A phenylalanine on a helix of the target, a DUF1652 domain-containing protein from Pseudomonas, lies at the heart of the site, with the edge of a β-sheet nearby. All structures and binding effects described here are computed rather than measured, and may be mistaken.

Target sequence: MNTYTFRAECLGDVFAFLGALTLKHRIECCTLQPDQCFPDVEVSLRTDGTFKQLQALVDSIDDAHIIAESLERIE

Starting minibinder, 93 residues: SSEDYIPLNLPLENKKGDVIPMTISLDKKGWREQLKHLLIFMLFVYDAEDPDVKKAIKKVKDFSDEELEEILKLLQEGKVEEALKKILKIAKQ

Modelled complex:
């Protein structure tokens, strides 16, 4: 299990990503918090996916640029 | 900051009973559209292959404001299973 943070432009983009992620990986927990720059969302995610697997998933989904730029492994 | 948001703490469940704890803040100004996205995700996590679930996913965008408010109340109380049953019932109408 690894911990990641990323930002997205809206909740809809986050849920599209999470939906695709959960097809192949477990999600242990997830927190979606508003950013000061509305409508941006800050996400904290714990999953068994690797950084490269998450990055590849983002590349397979449209509008992944902001998620890919902000994707960071914390643990 | 928290005055502009609706906090949700949801134990999302799949059909096997596995739980994903989700902490989500909905925007008070646009919560109806955000909730529709959340409901579709909840249905997907529950059982993406179930025909009733697939049908419900397609119908969520057409839920009335009253139906969305009733579902939101259940989610604010953390009642994910009750919310899912209600969503599936509405989608069959």
């Amino acid at each position: 299990m690894n911990t990641y943070t990323f930002r997205a432009e809206c909740l809809g983009d986050v849920f599209a990503f999470l939906g695709a992620l959960t097809l192949k990986h477990r999600i242990e927990c997830c927190t979606l918090q508003p950013d000061q720059c509305f409508p941006d969302v800050e996400v904290s995610l714990r999953t068994d996916g690797t950084f490269k697997q998450l990055q590849a998933l983002v590349d397979s989904i449209d509008d992944a640029h902001i998620i890919a730029e902000s994707l960071e492994r914390i643990e | 900051s928290s005055e502009d948001y609706i906090p949700l703490n949801l134990p999302l469940e799949n059909k096997k009973g596995d739980v994903i704890p989700m902490t989500i803040s909905l925007d008070k100004k646009g919560w109806r559209e955000q909730l529709k996205h959340l409901l579709i995700f909840m249905l997907f996590v529950y059982d993406a292959e179930d025909p009733d679930v697939k049908k419900a996913i397609k119908k969520v965008k057409d839920f009335s404001d009253e139906e969305l408010e009733e579902i939101l109340k259940l989610l604010q109380e953390g009642k994910v299973e009750e919310a899912l049953k209600k969503i599936l019932k509405i989608a069959k109408q």

That phenylalanine is target F15, which meets H37, L38 and F41 on the binder's first helix. The binder's second strand pairs with the target through backbone hydrogen bonds to C30 and L32. Each variant is built on and compared with the baseline, the best design so far, and all mutations are in the binder.

## Variant 1: H37F

Binder H37, on the first helix, rests against target G12 and F15. H37F is predicted to leave binding to the target about unchanged, and is not kept. The phenyl ring meets the same residues, and binder I24 gains contact with target L11. Either ring seems to serve here.

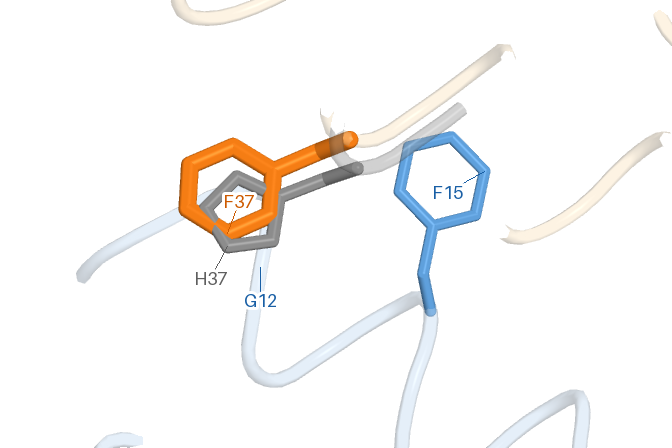
H37F, with the old side chain in gray, the new one in orange, and target G12 and F15 in blue. Here and below, any dashes link polar atoms that lie close in one sampled model; the text counts only contacts that most of the models share.

## Variant 2: L38F

Binder L38, next along the helix, lies against target F15. L38F lowers predicted affinity, so leucine stays. The new ring still touches F15 but finds no further partner, which suggests that a rigid aromatic group fits this space less well than leucine.

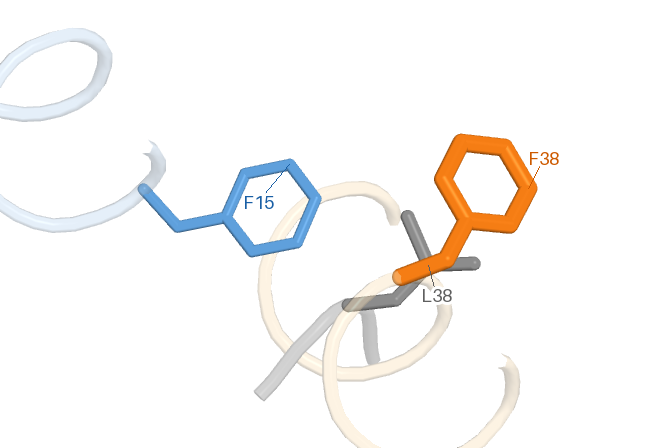
L38F beside target F15.

## Variant 3: Q34E/I40G

On the same helix, binder Q34 touches target L11, while I40 has no consistent contact with the target. With Q34E/I40G, binding is predicted to be better, and the pair enters the baseline. E34 still touches L11 and G40 gains no partner. The contacts do not explain the gain, and neither mutation can be credited alone.

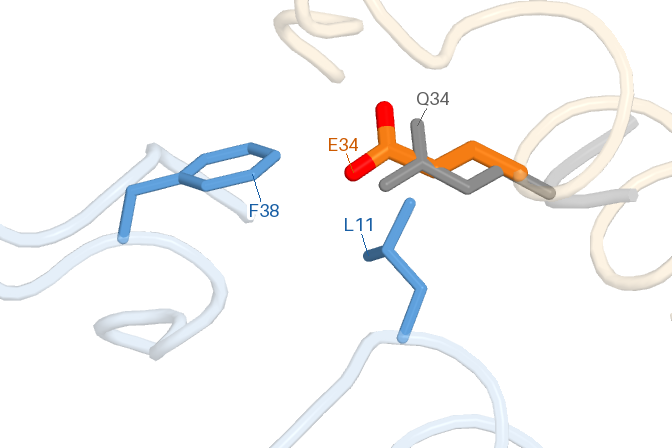
Q34E with target L11 and F38.

## Variant 4: I24V

Binder I24, on the second strand, contacts target L32. Once I24V is made, binding is expected to stay level with the baseline, which keeps isoleucine. Valine touches target L11 as well as L32, and binder M22 adds target F15 and L32. The smaller side chain may rearrange the packing without improving it.

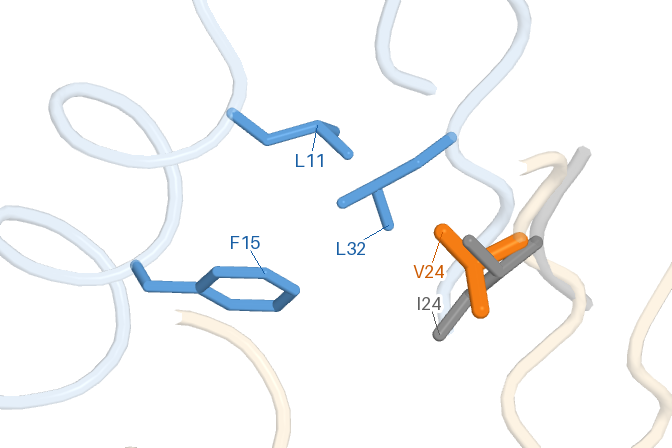
I24V among target L11, F15 and L32.

## Variant 5: M22F

Binder M22, also on the second strand, sits against target C30. M22F is predicted to weaken binding and is set aside. The ring reaches target L18 and L32 in addition to C30, but wider contact need not mean a better fit. It may crowd a space to which flexible methionine can adapt.

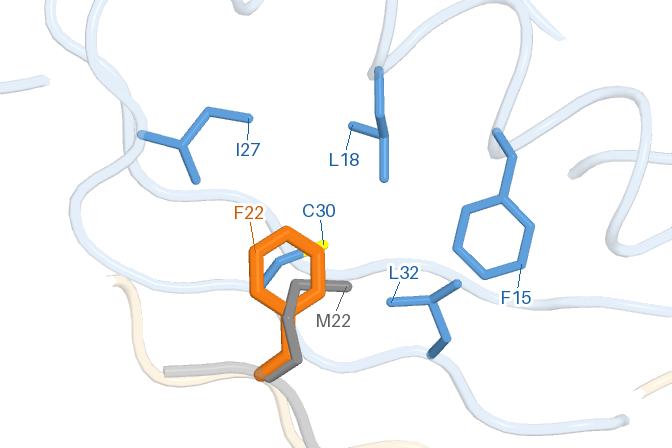
M22F with target F15, L18, I27, C30 and L32.

## Variant 6: M22I/F41W

Binder M22 touches target C30, and F41, on the first helix, covers target F15, L18 and G19. M22I/F41W lowers predicted affinity sharply, and neither mutation is kept.

I22 retains C30. W41 keeps F15 and L18, loses G19 and forms a hydrogen bond to target T22. Binder I24 also gains target L11 and F15, and binder F44 gains target T22. The indole may be too large, or branched isoleucine may sit poorly in the strand's pocket; this pair cannot separate the two.

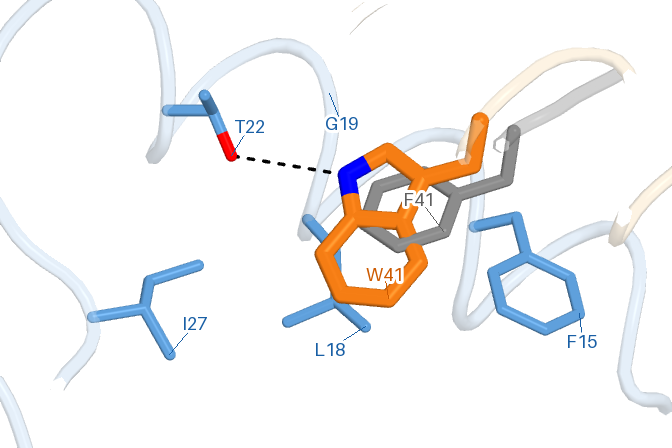
F41W with target F15, L18, G19, T22 and I27.

## Variant 7: L38Y

L38Y puts tyrosine in place of the binder leucine that meets target F15. Binding is predicted to be far poorer, and the baseline stands. Tyrosine still contacts F15. As with phenylalanine, ring bulk is a plausible cause, and burying a hydroxyl without a partner could account for the larger loss.

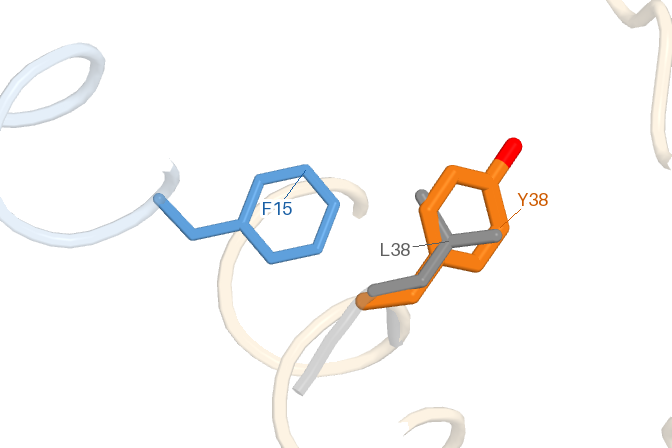
L38Y beside target F15.

## Variant 8: H37G

H37G removes the binder side chain that lies over target G12 and F15. Binding is expected to remain level with the baseline, and the mutation is not adopted. Glycine only grazes F15, while binder M22 picks up target L32. The histidine ring apparently contributes little, despite its place in the interface.

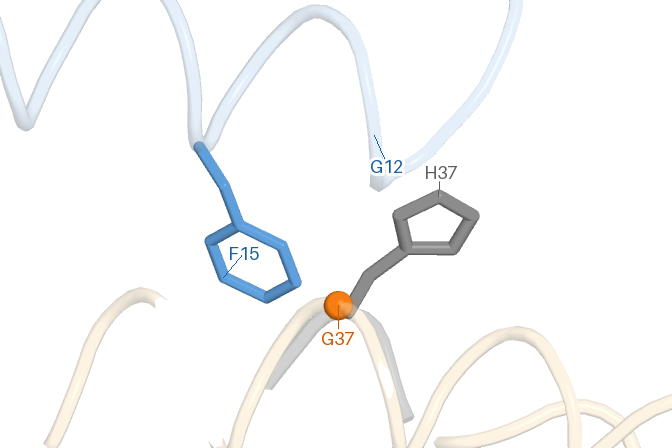
H37G with target G12 and F15.

## Variant 9: H37F

H37F again replaces the histidine facing target G12 and F15, now in a binder carrying Q34E/I40G. It leaves predicted binding essentially unchanged, so histidine remains. Both contacts persist, and a more hydrophobic ring seems to offer no advantage in either background.

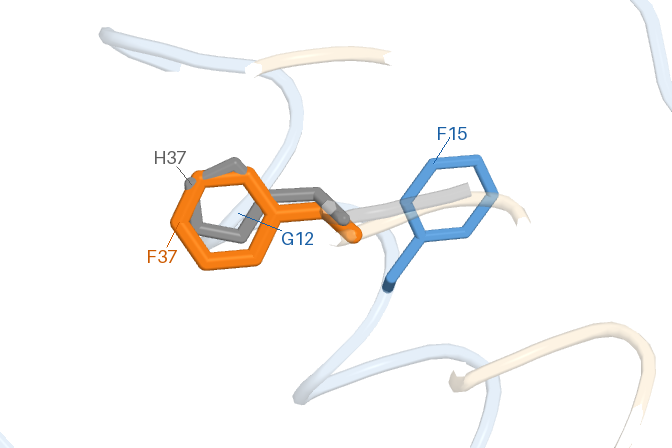
H37F next to target G12 and F15.

## Variant 10: L26F/F44N

Binder L26, on the second strand, just brushes target L11, and F44, on the first helix, rests on target G19 and L23. L26F/F44N greatly lowers predicted affinity and is dropped.

F26 makes fuller contact with L11, and binder M22 gains target L32. N44 loses L23 and only skims target G19 and T22. Giving up a hydrophobic contact with L23 is a plausible cost, although the ring at binder position 26 could also be responsible.

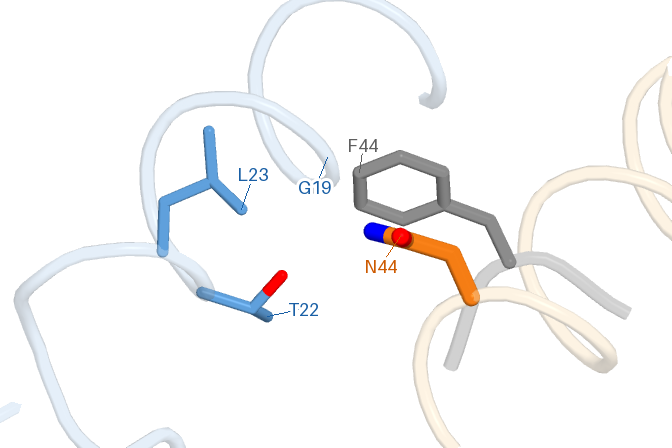
F44N with target G19, T22 and L23.

## Variant 11: F44I

F44I exchanges the binder ring over target G19 and L23 for a branched aliphatic side chain. If it is made, binding is expected to be better, and it joins Q34E/I40G in the baseline. I44 keeps L23 and gives up G19, while binder F41 now reaches target T22. A smaller nonpolar residue may let the helices settle together more comfortably.

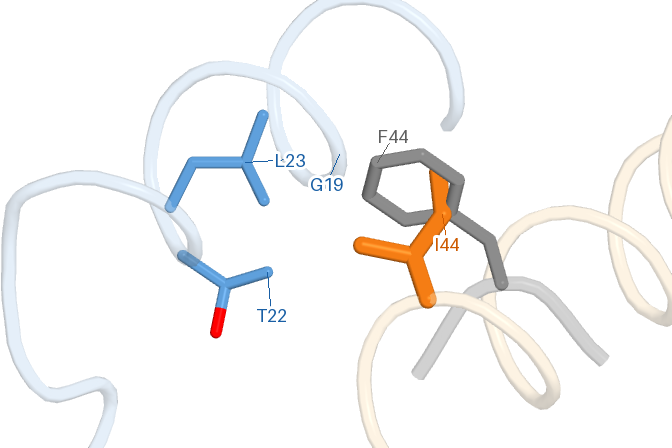
F44I with target G19, T22 and L23.

## Variant 12: V45I

Binder V45, on the first helix, makes only glancing contact with target T22. With V45I, binding is expected to match the baseline, and valine is retained. Isoleucine meets T22 more fully, and binder S25 gains a hydrogen bond to target Q33. These additions may be too peripheral to matter.

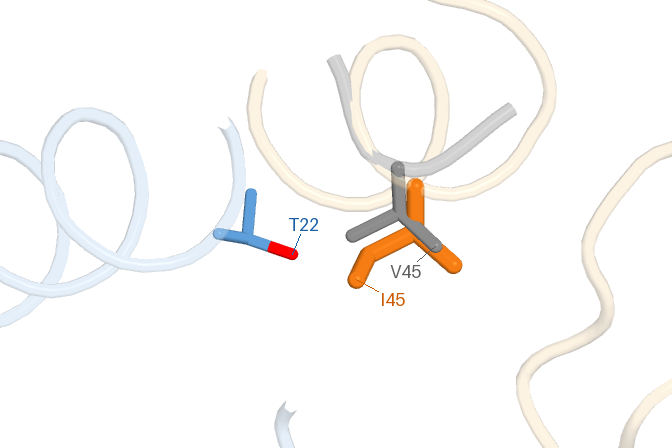
V45I beside target T22.

## Variant 13: Y5R

Binder Y5, on the first strand, leans on target P34. Y5R leaves modelled binding much as it is and is not carried forward. Arginine also touches P34, perhaps through the nonpolar part of its side chain, so this contact does not seem to require an aromatic ring.

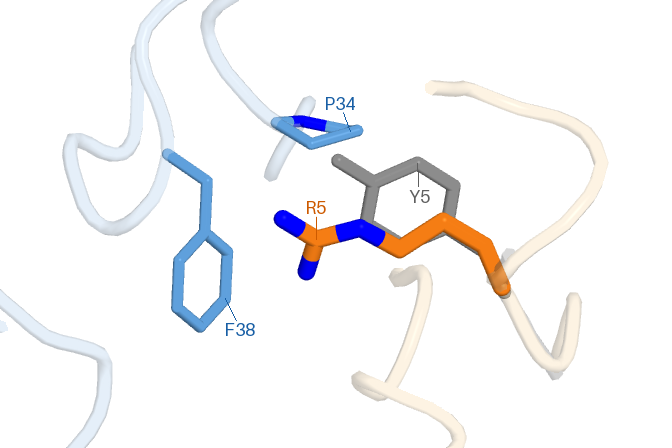
Y5R with target P34 and F38.

## Variant 14: M22W

M22W places tryptophan where binder methionine meets target C30. It lowers predicted affinity by a wide margin, and methionine stays.

The indole touches target L18, C30 and L32, but binder P21 loses its backbone hydrogen bond with C30, and binder F41 loses target T22. Together with M22F, this suggests a size limit, with the larger ring prying the paired strands apart.

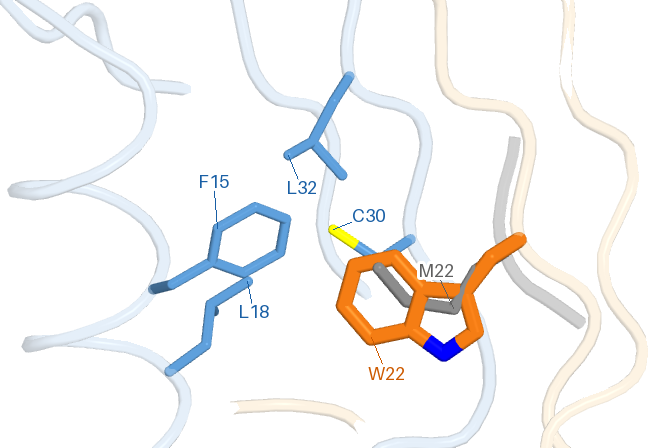
M22W among target F15, L18, C30 and L32.

## Variant 15: L26Q

L26Q makes a polar residue of the binder leucine that lightly touches target L11. Binding is predicted to be poorer, so leucine is kept. Glutamine has the same faint contact, leaving the loss unexplained by the interface contacts. Leucine may help support the binder's own fold beneath the strand.

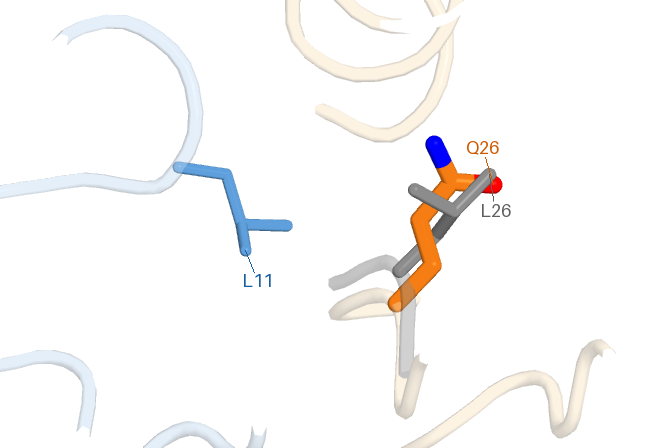
L26Q beside target L11.

## Variant 16: H37A

H37A trims the binder side chain facing target G12 and F15 to a methyl group. Binding is expected to stay level, and the baseline is unchanged. Alanine holds F15 but loses G12. With histidine, phenylalanine, glycine and alanine all comparable, side-chain size appears to matter little here.

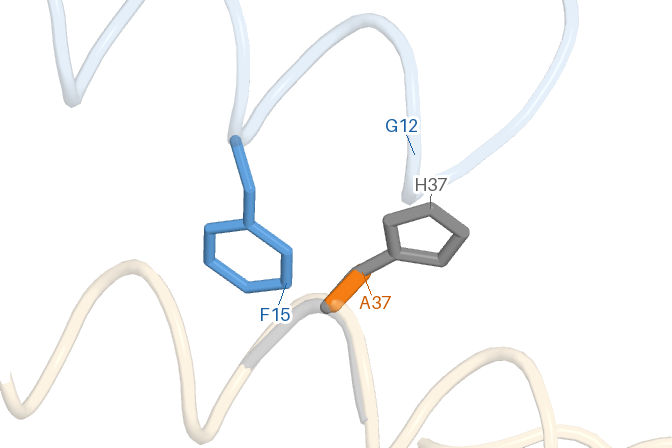
H37A with target G12 and F15.

## Variant 17: Y5H/I20V

Binder Y5 contacts target P34, and I20, on the second strand, contacts I27 in a target loop. Y5H/I20V is predicted to leave binding about the same and is not kept. Both smaller side chains retain their partners, which suggests tolerance at each position, though opposing effects could cancel.

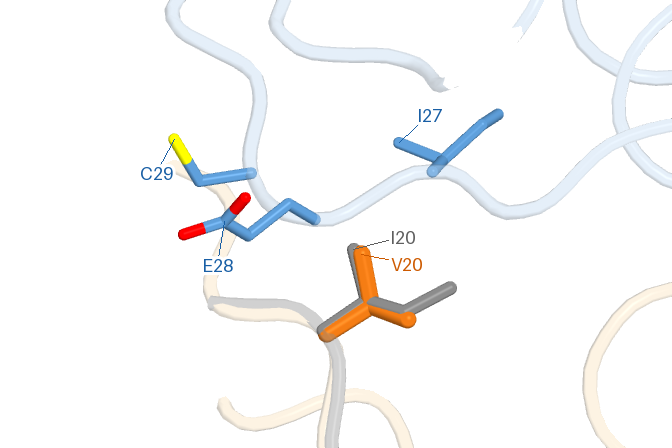
I20V with target I27, E28 and C29.

## Variant 18: P21R

Binder P21, on the second strand, lies against target C29 and shares a backbone hydrogen bond with C30. P21R raises predicted affinity and becomes part of the baseline.

R21 gives up the C29 contact, keeps the bond with C30 and adds a backbone hydrogen bond with target E28. Proline has no amide hydrogen to donate, so replacing it probably lets the strand pairing extend. No salt bridge to E28 appears, and the benefit may not be specific to arginine.

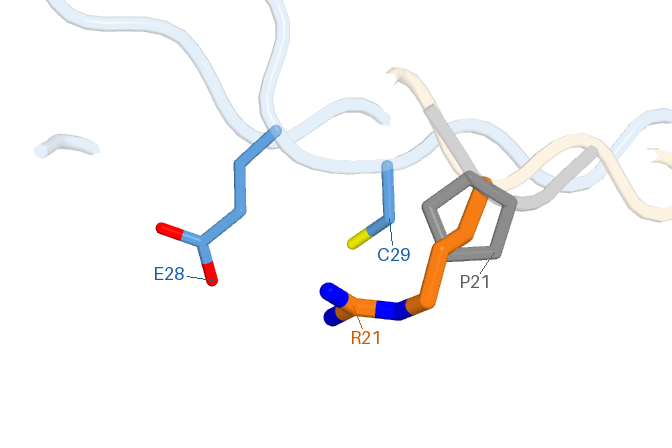
P21R with target E28 and C29.

## Variant 19: T23Q

Binder T23 forms backbone hydrogen bonds with target C30 and L32 and touches T31. If T23Q is made, binding is expected to be comparable, so threonine stays. Glutamine preserves these contacts and adds a hydrogen bond to T31, which may do little more than replace bonds to water.

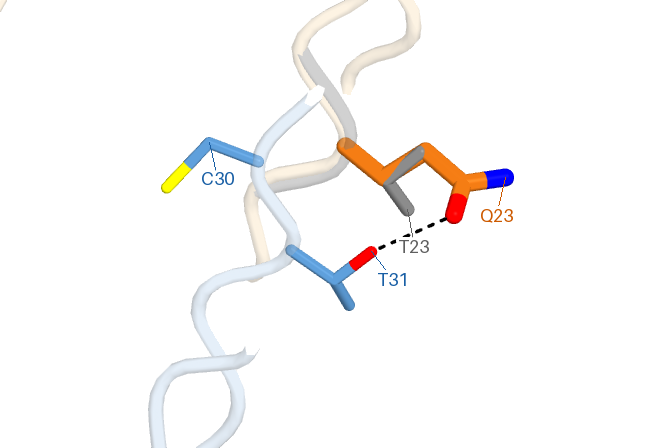
T23Q with target C30 and T31.

## The resulting design and what the target favors

The best design overall carries P21R/Q34E/I40G/F44I. It is predicted to bind far better than the starting minibinder, and its interface is modelled with confidence.

Final sequence: SSEDYIPLNLPLENKKGDVIRMTISLDKKGWREELKHLLGFMLIVYDAEDPDVKKAIKKVKDFSDEELEEILKLLQEGKVEEALKKILKIAKQ

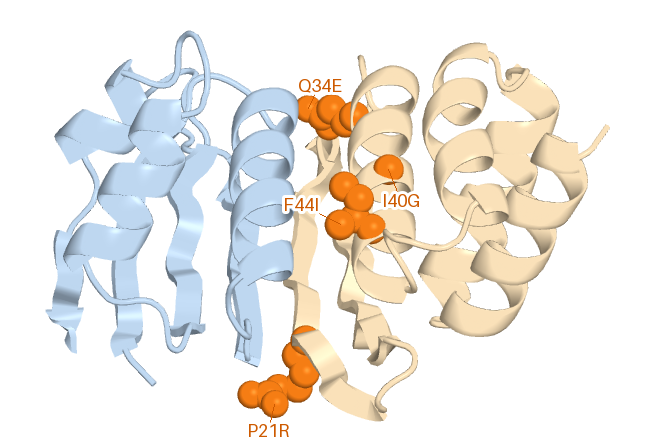
The final complex, with the target in pale blue, the binder in pale orange and the side chains that differ from the start as orange spheres.

The predictions favor a binder strand whose positions 21, 23 and 25 pair with the backbone of target E28, C30 and L32. Arginine is preferred to proline at position 21, probably for its free backbone amide. At binder position 22, flexible methionine is favored over aromatic rings, and at 26, leucine over glutamine.

On the binder helix, the favored arrangement is hydrophobic and closely sized: L38 against target F15, F41 across target F15, L18, G19 and T22, and I44 against target L23. Binder E34 and G40 are supported only as a pair. Binder positions 5 and 37 accept varied side chains, and the mutations tried at 20, 23, 24 and 45 bring no clear change.

The predictions argue against aromatic residues at binder positions 22 and 38, especially tryptophan at the former and tyrosine at the latter. Tryptophan at 41 and asparagine at 44 also warrant caution, although each appears only alongside another mutation. Overall, they favor extended backbone pairing and well-fitted nonpolar side chains over added bulk.